# Tuning a nanobody against a nucleotidyl transferase domain

A phenylalanine on a helix, with isoleucines and lysines for neighbours and aspartates nearby, is the most distinctive residue of the site examined here. It belongs to a polymerase nucleotidyl transferase domain-containing protein from unclassified Elusimicrobiota, and the binder was a 116-residue nanobody. All structures and binding changes below were predicted by computation, and none was measured.

Target sequence: MSKKINRKIKQYLKEINSLLPIKYAYVFGSYMNKHYDPLASDIDIAIFSNTINIKNRHDYTKMCIKSIFKYHLDIQPLLFNTRDLVATGNTFIEQEIKTRGHKIWG

Starting nanobody: EVQLVESGGGLVQAGGSLRLFCAASGFTFSRFMRAWLRQAPGKRREWVALINSQGITVYADSVKDRFTISRDNAKNTVSLQMNSLKPEDTAIYFCARRIRVDKRLWGQGTQVTVSS

Modelled complex:
């Protein structure tokens, strides 16, 4: 993974953390592949916070998306409650985030 | 190679409505965000509306409550419904699959002209 891109991702997460306390965050998806193409690929970031619930996830996701514009990266934020990291039955979190992803916060 | 083709632009009176369409072709990534941007003559490119892979929509303050972005996964299209159009909405509108966009990743654009 590029050190320059990872530094920008951490700057983005620091901004988000001032508005939404982040417990853990993972980069995952095509950014983790050796075939990552900055012109064709998103940077998928899973953000886990104790604050997120079904009622507020939508509004916090909008905030995370609006905050992207100044970082010159194509970040796709996905927000979860921290408990989802250990919940059973979520194959996407277990495989794509925990197994194939990289923890970049927490 | 993904290609993005915008359509639906035209000349409309202030207060009128237009619907823009963006068709994607080639290798389609359902996970991609879709965005509309616009550029007026002599002005910087500005972001207008976005819909992410989960269907969550975000709008620039200047168009909020007047514009609606929507996604048709079956047709692999994104549209922008523009209501209550103002002369300041006059611009070339571009569909993009990324929020921050190099021009190489845009379609050709569709002209919207709003007359007073």
């Amino acid at each position: 993974m590029s050190k320059k891109i990872n530094r920008k991702i951490k700057q983005y997460l620091k901004e988000i953390n001032s508005l939404l306390p982040i417990k853990y965050a993972y980069v995952f998806g095509s950014y983790m592949n050796k075939h990552y193409d900055p012109l064709a690929s998103d940077i998928d970031i899973a953000i886990f916070s104790n604050t997120i619930n079904i009622k507020n996830r939508h509004d916090y996701t909008k905030m995370c998306i609006k905050s992207i514009f100044k970082y010159h990266l194509d970040i796709q934020p996905l927000l979860f409650n921290t408990r989802d990291l250990v919940a059973t039955g979520n194959t996407f979190i277990e495989q794509e985030i925990k197994t194939r992803g990289h923890k970049i916060w927490g | 190679e993904v290609q993005l083709v915008e359509s639906g632009g035209g000349l409309v009176q202030a207060g009128g409505s237009l619907r823009l369409f963006c068709a994607a072709s080639g290798f389609t990534f359902s996970r991609f965000m879709r965005a509309w941007l616009r550029q007026a003559p002599g002005k910087r490119r500005e972001w207008v509306a976005l819909i992410n892979s989960q269907g969550i929509t975000v709008y620039a303050d200047s168009v909020k409550d007047r514009f609606t972005i929507s996604r048709d996964n079956a047709k692999n299209t994104v549209s922008l419904q523009m209501n209550s159009l103002k002369p300041e909405d006059t611009a070339i509108y571009f569909c993009a699959r990324r929020i921050r966009v190099d021009k190489r990743l845009w379609g050709q654009g569709t002209q919207v002209t709003v007359s007073s």

Residues are numbered sequentially along each chain, without an antibody numbering scheme. Each variant was made from, and compared with, the parent sequence, meaning the best design up to that point. The starting nanobody could not be placed reliably on the target.

## 1. R97->K

Upon R97->K in CDR3, the complex was predicted to form about as readily as before. Lysine preserved the positive charge, and neither version had a dependable pose from which to read contacts. R97 stayed.

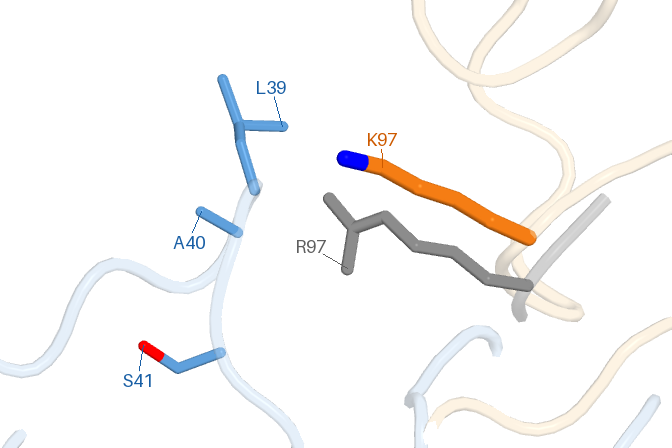
R97->K is shown with target L39, A40 and S41, with the old side chain gray, the new one orange and target residues blue. These views use one predicted model apiece and draw its polar contacts as dashes; the text counts only contacts that most of the models share.

## 2. I99->L

Relative to the parent sequence, I99->L in CDR3 did not appreciably alter the modelled association. Exchanging one hydrophobic isomer for another left the placement uncertain, and the mutation was dropped.

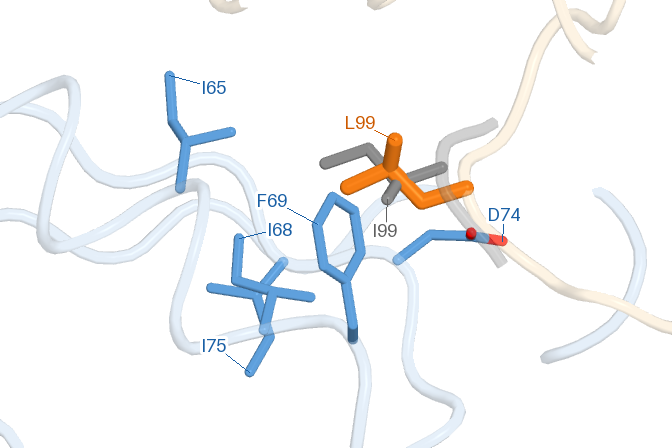
I99->L is shown with target I65, I68, F69, D74 and I75.

## 3. L105->I

Introducing L105->I in CDR3 left predicted binding much the same. Moving the side chain's branch closer to the backbone produced no settled pose, so L105 remained.

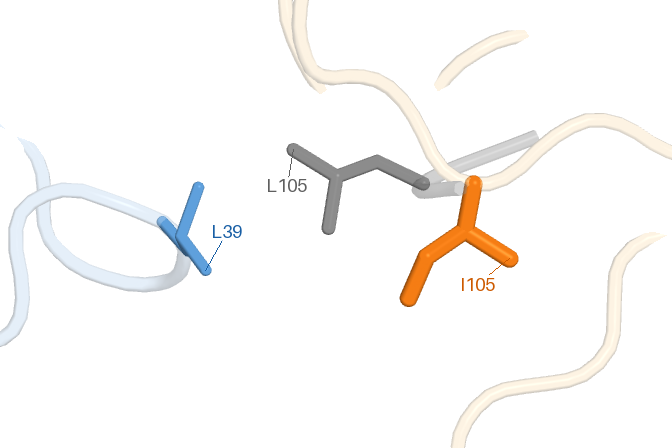
L105->I appears beside target L39.

## 4. R98->Y

With R98->Y in CDR3, the computed complex formed about as readily as the parent's. An aromatic ring replaced a long cation, but the docking stayed unresolved and tyrosine was not adopted.

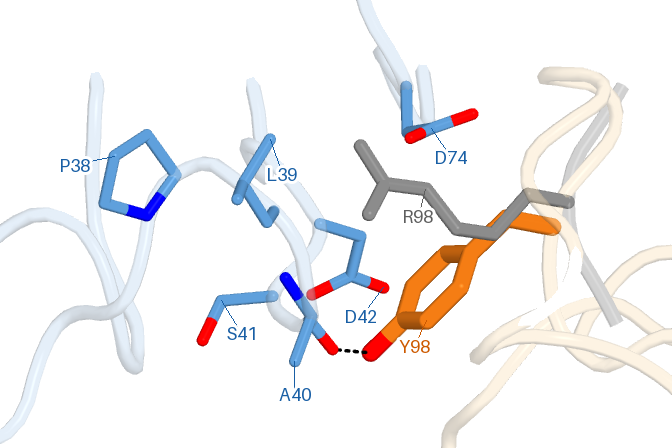
R98->Y is shown with target P38 through D42 and D74.

## 5. R100->L

Compared with the parent sequence, R100->L in CDR3 made little difference to the predicted association. Removing this charge gave no trustworthy pose either, and the starting sequence remained the parent.

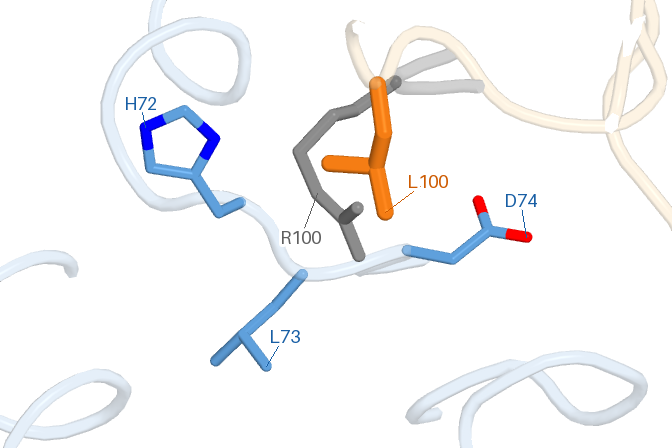
R100->L appears with target H72, L73 and D74.

## 6. R98->G

Introducing R98->G raised predicted binding. The nanobody now took up a credible pose, although G98 itself only grazed target D74.

Since tyrosine had not helped here, loss of charge alone was an unlikely explanation. Glycine may have removed obstructing bulk, or let CDR3 bend in a way that larger residues resist. R98->G was carried forward.

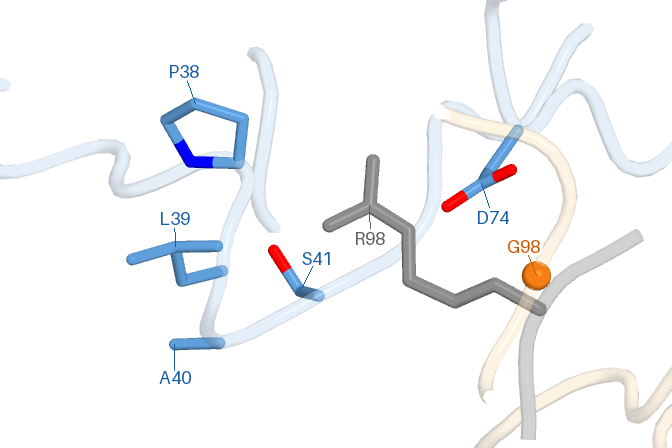
R98->G is shown with target P38 through S41 and D74.

## 7. V58->L

Upon V58->L in CDR2, the modelled complex formed about as readily. Valine had rested against target K62 and I65, whereas leucine met K66 in a shifted pose.

Binder R31 gained a salt bridge to target D44, binder F32 reached target D42, and binder M33 made a backbone hydrogen bond to target Q76. In exchange, M33 lost its packing against target I68 and D74, and binder W47 left target K66. Gains and losses apparently cancelled, and V58 was kept.

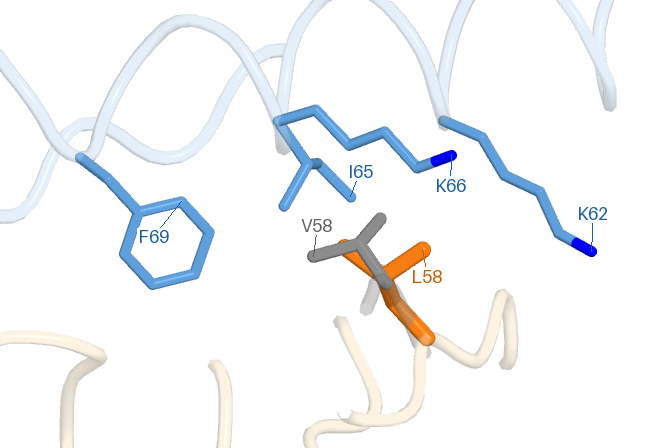
V58->L is shown with target K62, I65, K66 and F69.

## 8. V58->Y

Relative to the parent sequence, V58->Y greatly weakened the predicted association. Valine's contacts with target K62 and I65 gave way to a complex with no reliable placement. Leucine had already come with a shift in pose, so a rigid ring was probably more than the space beside this helix could accept. The variant was discarded.

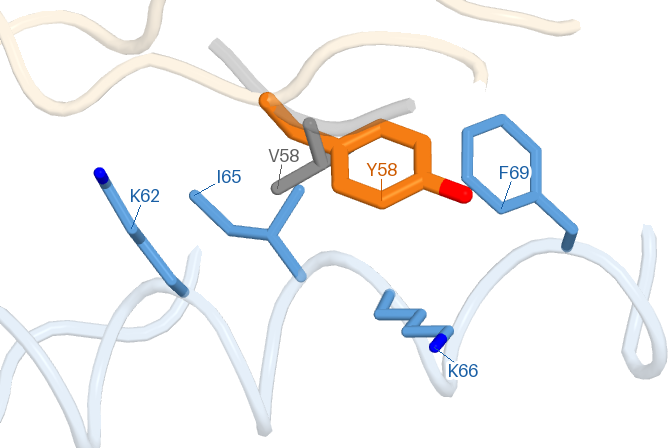
V58->Y appears with target K62, I65, K66 and F69.

## 9. R97->Y

Introducing R97->Y lowered predicted binding. Arginine had formed a hydrogen bond to the backbone of target L39, and with tyrosine the pose became uncertain. A long, flexible donor may reach this loop more easily than a ring does. The earlier lysine variant, made before there was a settled pose, could not test that idea. R97 was retained.

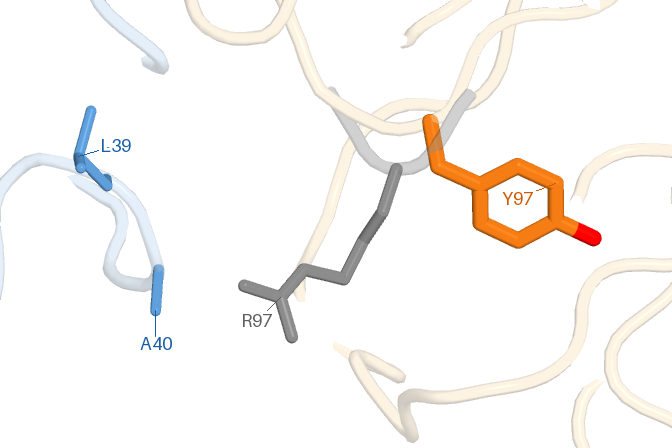
R97->Y is shown with target L39 and A40.

## 10. S53->R

Upon S53->R in CDR2, the complex was predicted to form more readily. Serine had made a hydrogen bond to target Q76. Arginine instead lay against Q76 and formed salt bridges with target D42 and D44.

The gain plausibly came from a side chain long enough to bring positive charge to this acidic patch while staying in touch with the glutamine. S53->R joined R98->G in the parent sequence.

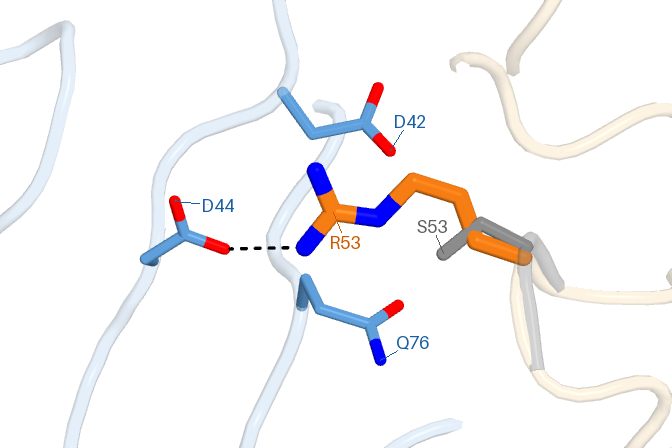
S53->R is shown with target D42, D44 and Q76.

## 11. N52->W

Against the updated parent sequence, N52->W in CDR2 sharply weakened the modelled association. Asparagine had packed against target I65 and hydrogen-bonded to target Q76, while the tryptophan variant could not be docked with confidence. The large indole likely crowded a spot suited to a compact polar group, and N52 stayed.

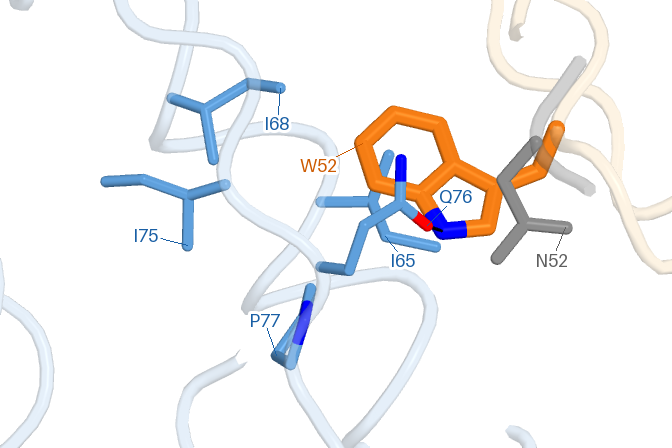
N52->W appears with target I65, I68, I75, Q76 and P77.

## 12. L105->F

Introducing L105->F left predicted binding essentially intact. Leucine had only brushed target L39, and phenylalanine sat more fully against it. That closer contact brought no clear benefit, which suggested a peripheral position, and the mutation was not kept.

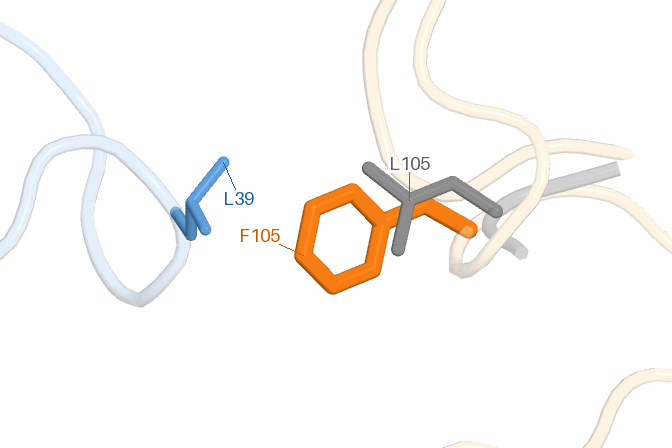
L105->F is shown beside target L39.

## 13. I99->Q

With I99->Q, the computed complex formed less readily. Isoleucine had nestled among target I68, F69, H72 and L73, with a backbone hydrogen bond to D74. Glutamine kept that bond and the packing on all but L73, and added hydrogen bonds to the backbones of I68 and L73. Binder R97 also gained packing against target L39.

Burying an amide means stripping away its water, and the new bonds may not have repaid that cost in such hydrophobic surroundings. Glutamine was rejected.

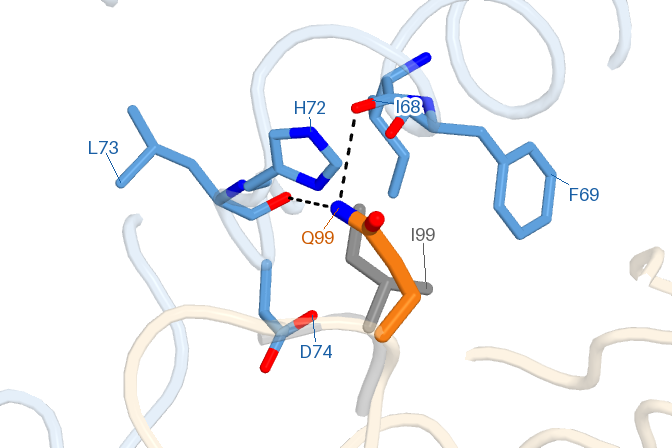
I99->Q is shown with target I68, F69, H72, L73 and D74.

## 14. I99->V

Relative to the parent sequence, I99->V strengthened the predicted association. Valine touched the same target residues, I68, F69, H72 and L73, and kept the backbone bond to D74, so the contacts did not explain the gain.

A slightly smaller nonpolar side chain may have fitted with less strain. Leucine had been tried only before a pose emerged and offered little comparison. I99->V was carried forward.

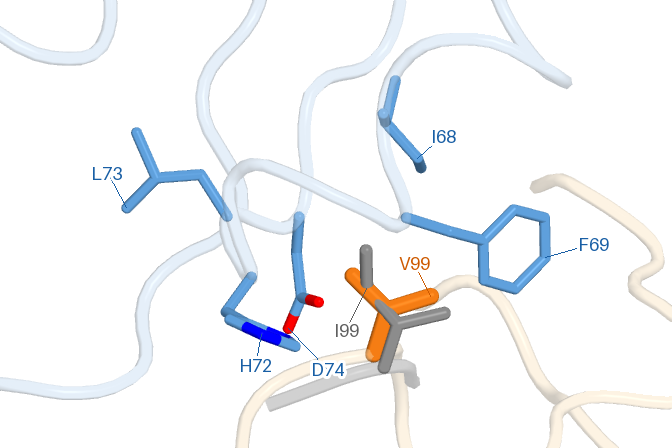
I99->V appears with target I68, F69, H72, L73 and D74.

## 15. F32->Y

Introducing F32->Y in CDR1 left expected binding about where it was. Phenylalanine had skimmed target A40, S41, D42 and Q76, whereas tyrosine settled on A40. Binder R53 regained a salt bridge to target D42 that the current parent's model lacked, but binder N52 lost its packing against target I65. The trade appeared even, and F32 remained.

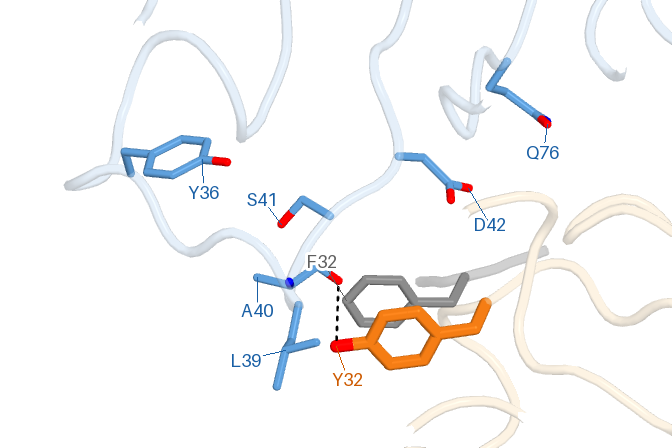
F32->Y is shown with target Y36, L39 through D42 and Q76.

## 16. Y59->D

Upon Y59->D in CDR2, the complex was predicted to form about as readily. Tyrosine had made only glancing contact with target K66. Aspartate formed a backbone hydrogen bond to that lysine, but no salt bridge appeared despite the opposite charges. The parent sequence was unchanged.

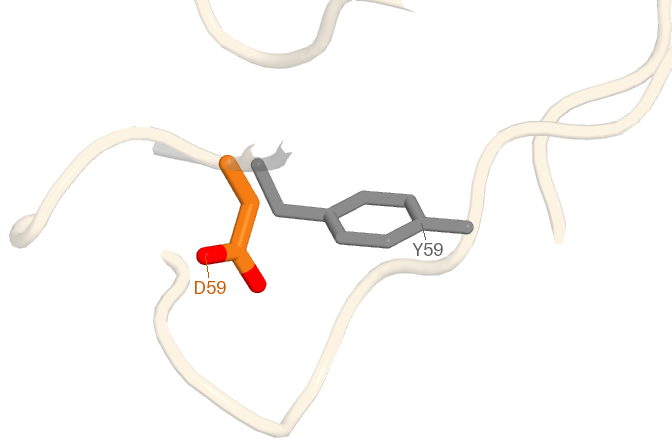
Y59->D is shown with no target residue near enough to be drawn.

## What this target wants from a binder

The best design carried S53->R/R98->G/I99->V. Its predicted binding was far better than that of the starting nanobody, and its interface was modelled with moderate confidence.

Final nanobody: EVQLVESGGGLVQAGGSLRLFCAASGFTFSRFMRAWLRQAPGKRREWVALINRQGITVYADSVKDRFTISRDNAKNTVSLQMNSLKPEDTAIYFCARGVRVDKRLWGQGTQVTVSS

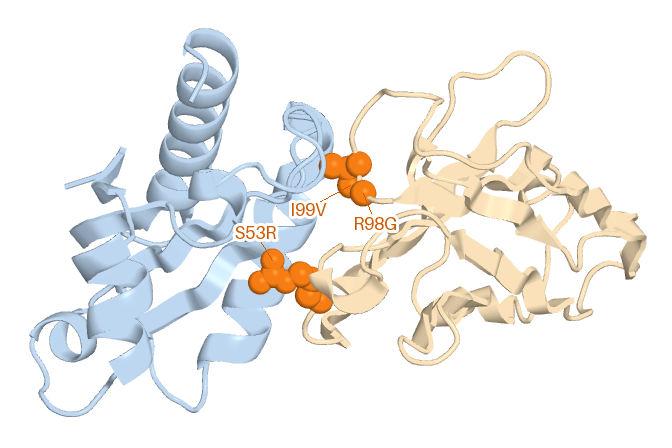
The final complex is shown with the target pale blue, the binder pale orange and the mutated side chains as orange spheres.

The predictions favored compact nonpolar side chains around target F69. Binder V99 fitted among target I68, F69, H72 and L73, while binder V58 lay against target K62, I65, K66 and F69. Binder M33, W47, L50 and I56 extended the packing along the helix, and binder D61 paired with target K66, although none of these was varied.

At the polar part of the site, the models favored a long cation at binder position 53, where arginine finally paired with target D44 and leaned on Q76. They also preferred a small polar residue at binder position 52, arginine over tyrosine at 97, and glycine at 98, probably for room or flexibility.

The predictions argued against large aromatic rings at binder positions 52 and 58, and against a polar amide at 99. New contacts at 32, 59 and 105 brought no clear return. Matching size and charge to the local surface appeared to matter more than adding contacts.